Interviewer: What surface of the target does the binder cover?

Designer: A patch of strands and loops, with a little helix, on a Thoeris anti-defense 2-like domain-containing protein from Pediococcus. Every structure and outcome here is predicted, and none is measured.

Interviewer: The target sequence is: MNIQEAVKQSLKTGKQFYRKSEGDQLTFEVSKSNRCIDIYRNGEKIYSWWNPRDNDLMANDWKIKE

The starting design, an 83-residue minibinder, is: GPNVSIADLRRYMAEGDRLVNELDALGDNASFAEKQKALDAVLRVQRAVRALGTDEAVEITKDFAKRVNPKLQKHFGFEVPMN

Structure prediction before any mutation:
Amino acid sequence: MNIQEAVKQSLKTGKQFYRKSEGDQLTFEVSKSNRCIDIYRNGEKIYSWWNPRDNDLMANDWKIKE
Amino acid sequence: GPNVSIADLRRYMAEGDRLVNELDALGDNASFAEKQKALDAVLRVQRAVRALGTDEAVEITKDFAKRVNPKLQKHFGFEVPMN
């Protein structure tokens, strides 16, 4: 799915999203405090205020982590 | 306990430099496993700095962060803060 769909599904389900090409242990979440995107590695937050690259925005391999 | 030494920190930085440089040389041809190894090597340095908890550890990793973070930004779209 594209990133817009991934964010919508993430907000609806409370589940994180990830790039298939990057694996399901590098995951993304909308921050409840600032509404930017936080990044997790193996369940640990490693970064906040993600500034996506153009290929992150254009990617179609986004998935919801079940 | 947190049995991380300054010698361990320096060893982890050397591994991180090597793996990030190898990732960057591969560019778009880098495999999933090569990307994961490089990221995890830098995160190992971050954890070591945080475990040591000293201004010395932060200062030791300053130049490492300057070397690796532009490449992490290129390949992953984010940086890894050391402190």

Each step alters the template, meaning the best binder so far. What does F32->P/F76->H do, in helices 2 and 3?

Designer: It scores below the start. Neither design has a reliable placement on the target, so contacts cannot explain why. Proline can disturb a helix, but its effect is not isolated here.

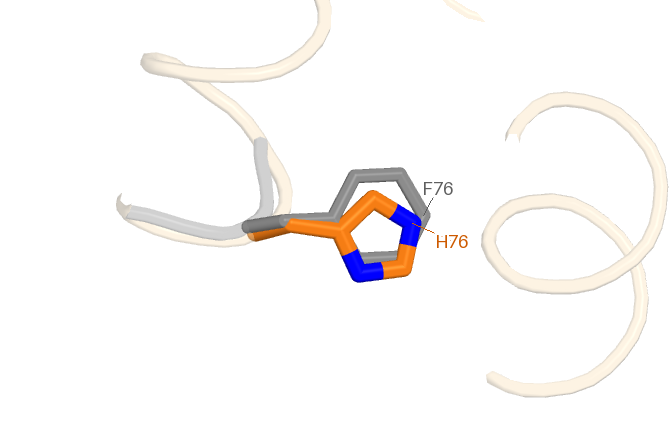
F76->H, with the old binder laid onto the new pose, shows the old side chain gray and the new orange, while target residues, blue in other close-ups, are too distant to draw. Each close-up shows one of several predicted models, with close polar atoms joined by dashes; the text follows the consensus of the predictions, so the two can differ.

Interviewer: And P81->R, in the binder's tail loop?

Designer: It scores about level, so the template stays. The arginine finds no consistent partner on the target.

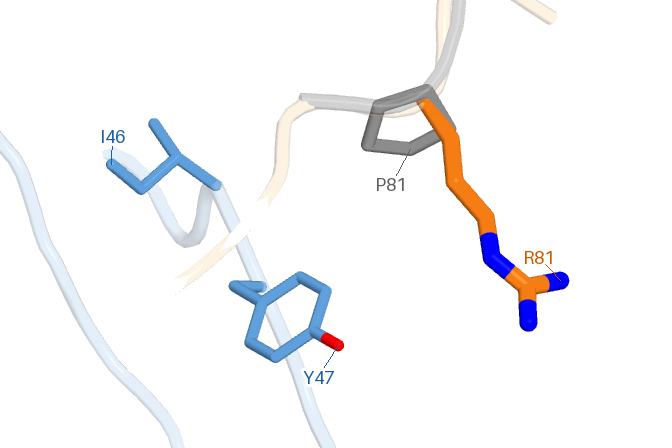
P81->R is shown with target I46 and Y47.

Interviewer: What about K35->I/L43->V, both in helix 2?

Designer: The modelled interaction gets weaker. Both new side chains branch close to the backbone, which helices tend to dislike, though without a dependable pose that is only a guess.

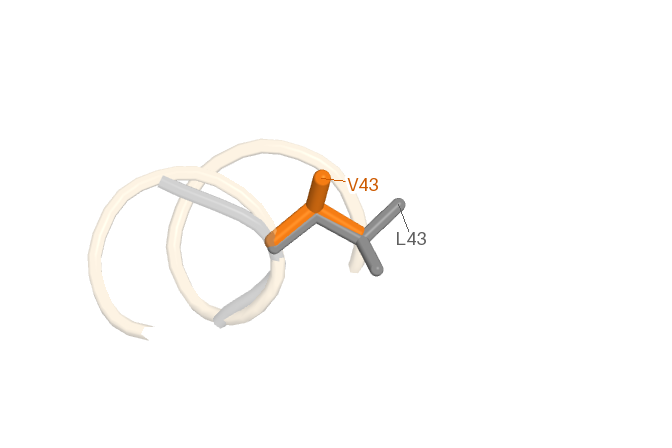
L43->V is shown with the old binder laid onto the new pose and no target residue near enough to draw.

Interviewer: How does F32->H fare?

Designer: The predicted interaction is essentially unchanged, and F32 stays. A smaller, more polar ring leaves the binder's placement unresolved.

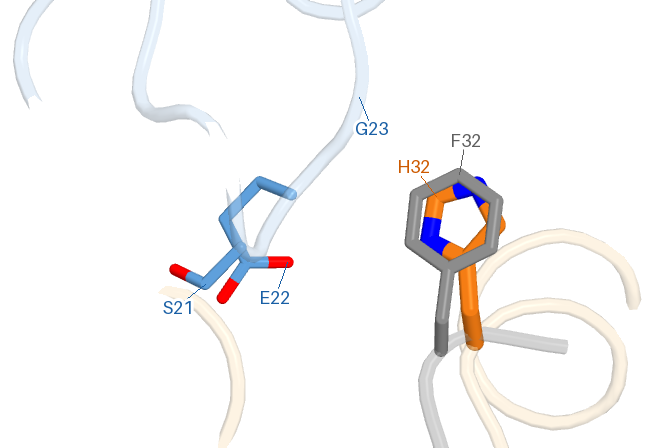
F32->H appears with target S21, E22 and G23.

Interviewer: And L43->M/F78->Y, in helix 2 and the tail loop?

Designer: That design is less likely to bind, by the model. One side chain becomes more flexible and the other gains a hydroxyl, but no trustworthy contacts show which matters.

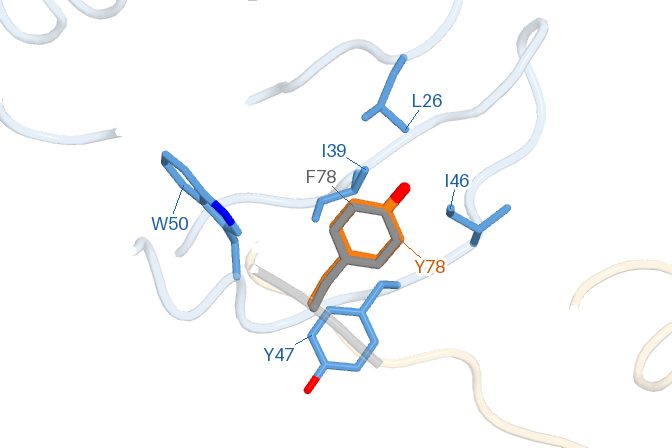
F78->Y is shown with target L26, I39, I46, Y47 and W50.

Interviewer: What comes of Q73->M/G77->A, in helix 3 and the loop after it?

Designer: It scores below the template. The pair removes a polar amide and a flexible glycine, but the docking remains uncertain, as does the cause.

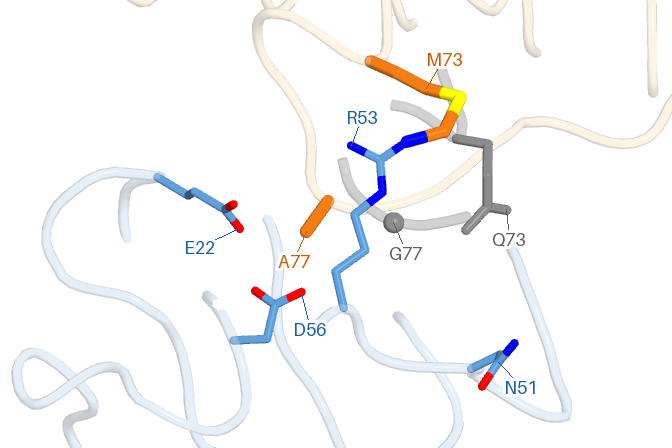
Q73->M/G77->A appears with target E22, N51, R53 and D56.

Interviewer: What about F32->Y?

Designer: It is expected to be a weaker binder. Only a hydroxyl is added, and there is no settled pose to explain its cost.

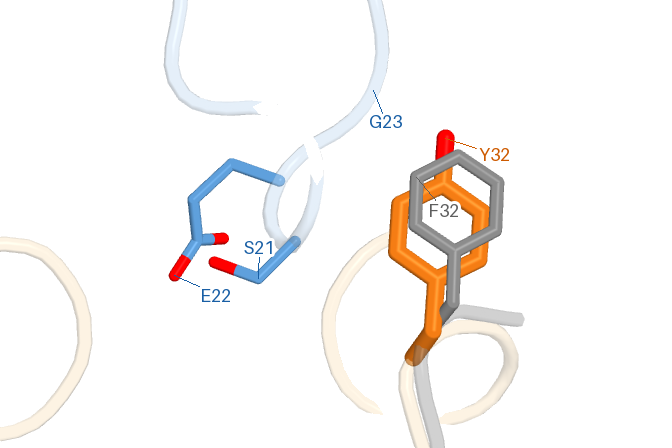
F32->Y is shown with target S21, E22 and G23.

Interviewer: And F78->V?

Designer: This scores below the template, which is still the starting design. Valine offers less nonpolar surface than phenylalanine, but neither design docks clearly enough to identify a lost contact.

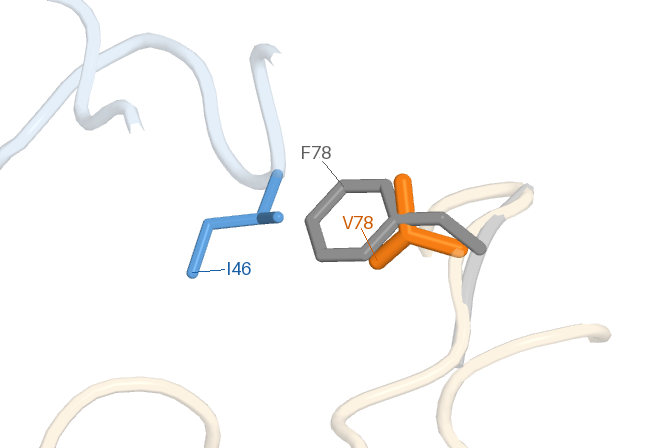
F78->V appears with target I46, the old binder laid onto the new pose.

Interviewer: What happens with F32->Q/Q36->L, in helix 2?

Designer: The modelled interaction gets stronger, and this becomes the template. The binder now has a credible pose. Its Q32 hydrogen-bonds to the backbone of target K20 and S21 and rests against S21 and E22. One turn along, binder L36 lies against target L26 and R41. Leucine plausibly suits another leucine and the hydrocarbon stretch of an arginine, but the replacements arrive together, so neither takes the credit alone.

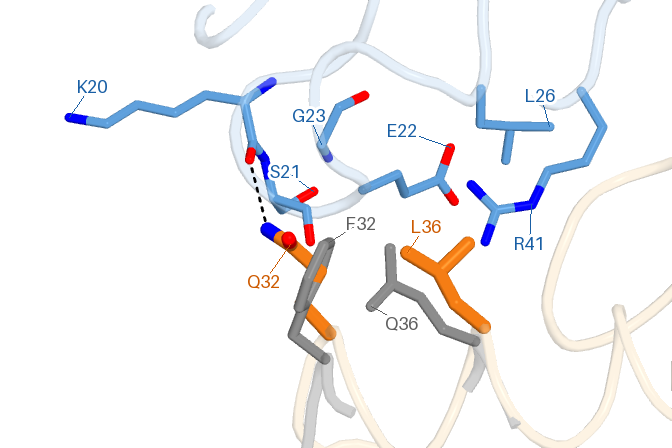
F32->Q/Q36->L is shown with target K20, S21, E22, G23, L26 and R41.

Interviewer: Further along that helix, what does D40->G/L43->F do?

Designer: It is far less likely to bind, by the model. In the template, binder D40 forms a salt bridge with target R41, while binder L43 nestles against target R41 and I46. The variant loses its defined pose. Glycine removes the charge and phenylalanine may fit poorly, and either could be responsible.

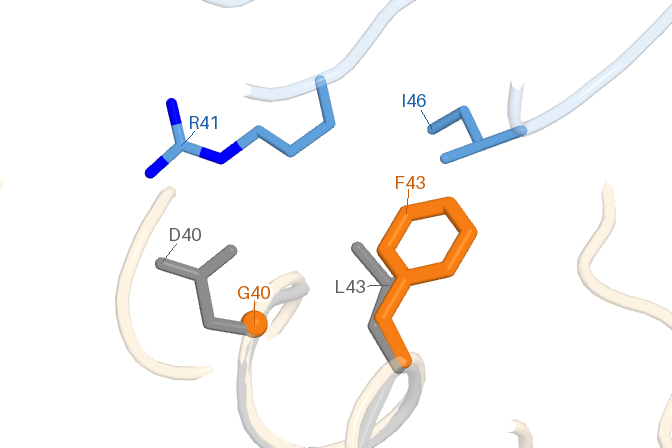
D40->G/L43->F appears with target R41 and I46, the variant laid onto the template's pose.

Interviewer: And L39->I/F78->Q, in helix 2 and the tail loop?

Designer: That scores far below the template. Binder L39 only grazes target L26 and R41, whereas binder F78 sits against a hydrophobic cluster of target L26, I39, I46 and Y47. The variant cannot be placed reliably. A polar amide facing that cluster is a likely problem, though the isoleucine may contribute.

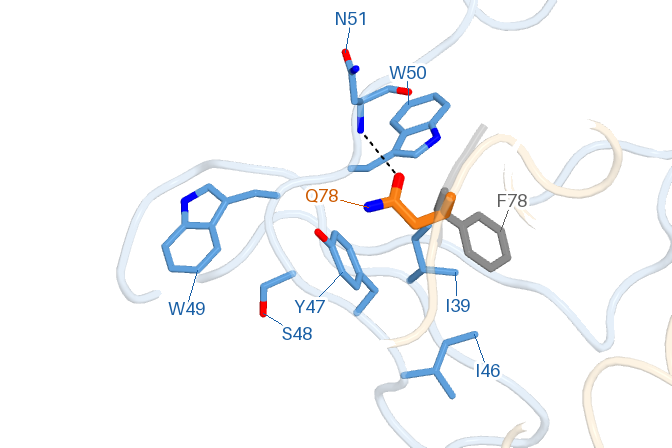
F78->Q is shown with target residues including I39, I46, Y47 and W50.

Interviewer: What about D40->A/F78->D?

Designer: A much weaker binder is expected. Alanine cannot keep the salt bridge to target R41, and aspartate brings a charge where the ring meets the hydrophobic cluster. No clear pose survives, and the two effects cannot be separated.

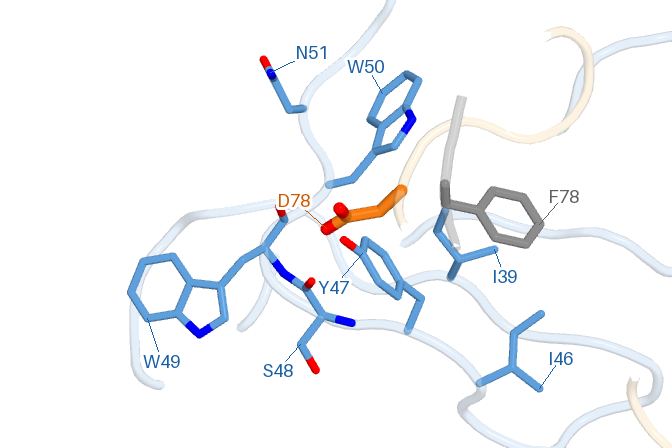
F78->D appears with target residues including I39, I46 and Y47, the variant laid onto the template's pose.

Interviewer: How does L36->F/D40->E fare?

Designer: The modelled interaction weakens. Both template residues touch target R41, and with the replacements the placement becomes uncertain. Since one stays hydrophobic and the other acidic, size or reach probably matters at one or both positions.

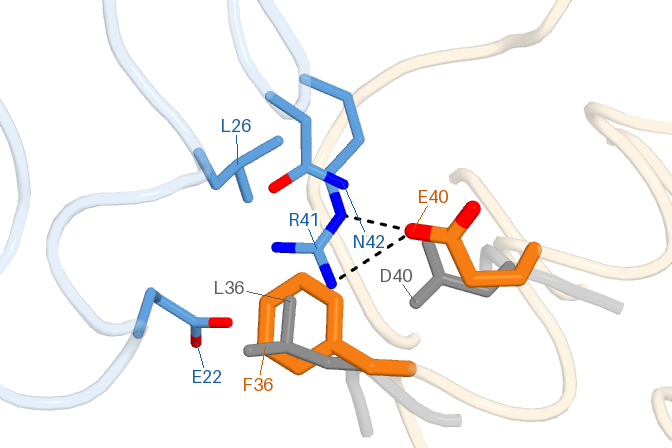
L36->F/D40->E is shown with target E22, L26, R41 and N42.

Interviewer: And F78->I on its own?

Designer: It scores below the template. Isoleucine keeps target I39 and Y47 but loses L26 and I46, suggesting that the broad ring is what spans the cluster. Other contacts shift too. Binder Q73 gains a hydrogen bond to the backbone of target N51, and the backbone of binder F76 gains one to target W50. Meanwhile, binder Q32 loses its bond to target S21, and binder K35 comes near target R53, another positive charge.

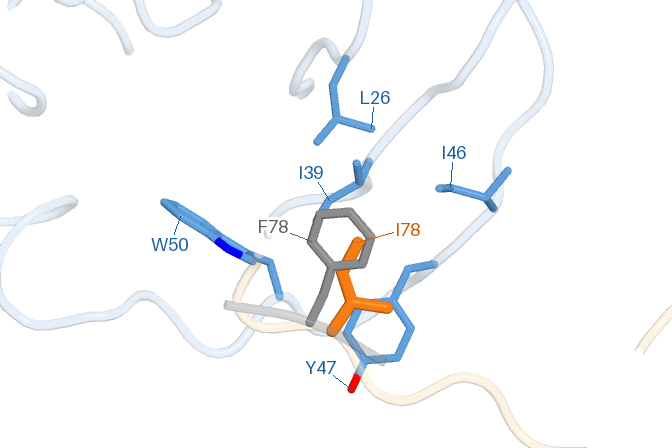
F78->I appears with target L26, I39, I46, Y47 and W50.

Interviewer: What does F76->R do, in helix 3?

Designer: Binding becomes far less likely, by the model. Binder F76 leans on target L26, and with arginine the pose is no longer dependable. A positive charge may be unwelcome beside that leucine and the nearby target R53.

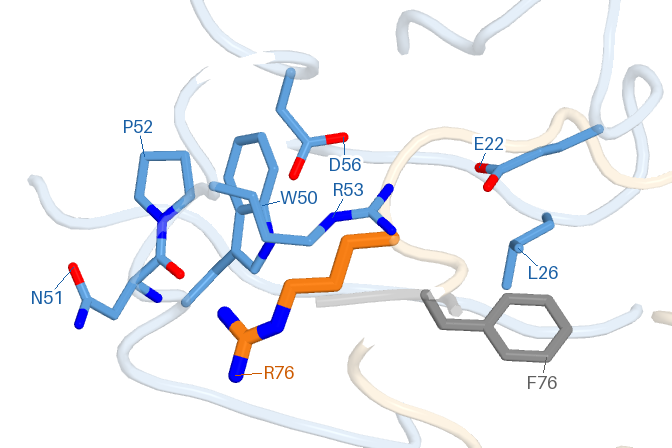
F76->R is shown with target residues including E22, L26 and R53, the variant laid onto the template's pose.

Interviewer: And A14->D/F76->M, in helices 1 and 3?

Designer: That scores above the template and takes its place. Binder position 14 has no lasting target contact before or after. M76 just brushes target L26 and R53, while binder L36 gains contact with target Q25, and binder L39 with target I46. A flexible, uncharged methionine may let helix 2 settle better, but an indirect effect of D14 cannot be excluded.

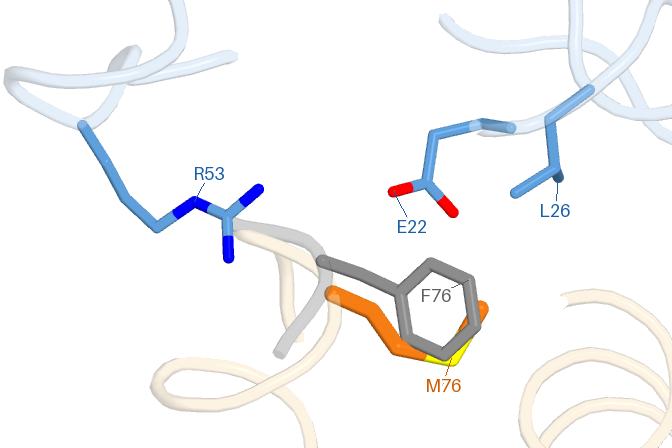
F76->M appears with target E22, L26 and R53.

Interviewer: What about Q46->R, in helix 2?

Designer: The modelled interaction gets much stronger, making this the new template. The glutamine has no stable partner, whereas binder R46 hydrogen-bonds to the backbone of target I46 and also lies against that residue. Arginine's length probably lets it reach a backbone carbonyl on the strand while its stem adds packing. No salt bridge is seen for it.

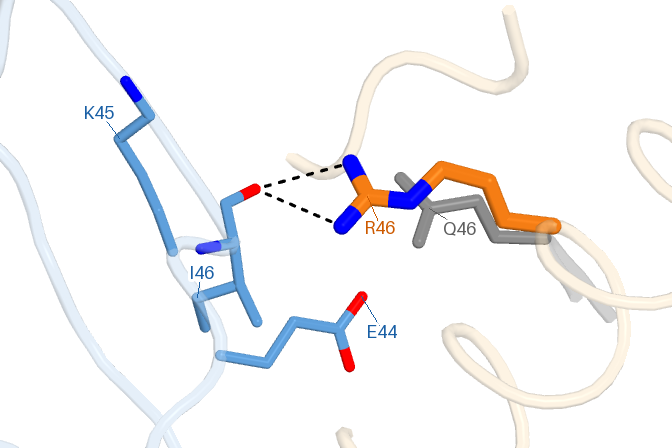
Q46->R is shown with target E44, K45 and I46.

Interviewer: And R46->L?

Designer: It scores far below the template, so R46 stays. Leucine loses both the hydrogen bond and the packing at target I46, and a new salt bridge from binder K35 to target E22 does not compensate. With the glutamine result, this suggests that the position needs reach and a hydrogen-bond donor together.

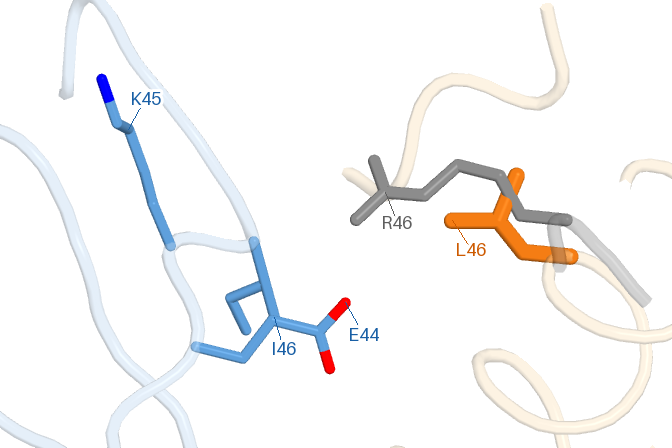
R46->L appears with target E44, K45 and I46.

Interviewer: What comes of H75->F/P81->R, in helix 3 and the tail loop?

Designer: It is expected to be a much weaker binder. Either side chain at binder position 75 only skims target R53. Binder P81 rests against target Y47, whereas R81 makes only glancing contact with Y47 and S48. Binder Q32 gains a hydrogen bond to the backbone of target E22, which is not enough. Losing proline against an aromatic ring may be costly, and P81->R may be neutral in the starting design because there is no settled interface to disturb. Still, H75->F could share the blame.

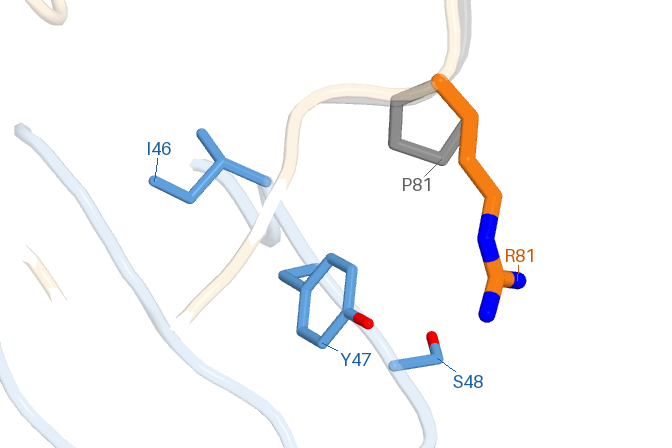
P81->R is shown with target I46, Y47 and S48.

Interviewer: Which design is best overall?

Designer: The one carrying A14->D/F32->Q/Q36->L/Q46->R/F76->M. It scores far above the start, and its interface is predicted with confidence. Its sequence is: GPNVSIADLRRYMDEGDRLVNELDALGDNASQAEKLKALDAVLRVRRAVRALGTDEAVEITKDFAKRVNPKLQKHMGFEVPMN

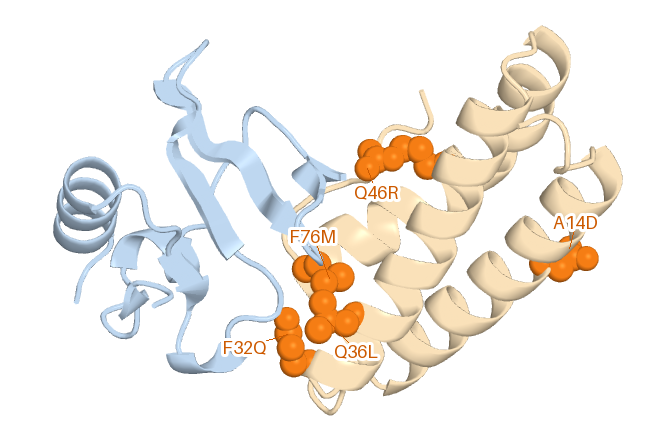
The whole final complex shows the target in pale blue and the binder in pale orange, with side chains that differ from the start as orange spheres.

Interviewer: So what does this target want from a binder?

Designer: The predictions favor an interface carried by helix 2 and the tail loop. Single replacements give the clearest support to arginine at binder position 46, reaching the backbone of target I46, and phenylalanine at 78, spanning target L26, I39, I46 and Y47.

The evidence for the rest comes mainly from paired replacements and contacts. Leucines at binder positions 36, 39 and 43 together cover target Q25, L26, R41 and I46, and aspartate at 40 pairs with target R41. Glutamine at 32 rests against target E22, and proline at 81 against target Y47. Methionine is accommodated at 76, with little direct contact.

The predictions argue against shorter side chains at binder position 46, smaller or polar ones at 78, and arginine at 76. Less certainly, they also disfavor removing the acid at 40, putting bulky rings at 36 or 43, and giving up the proline at 81.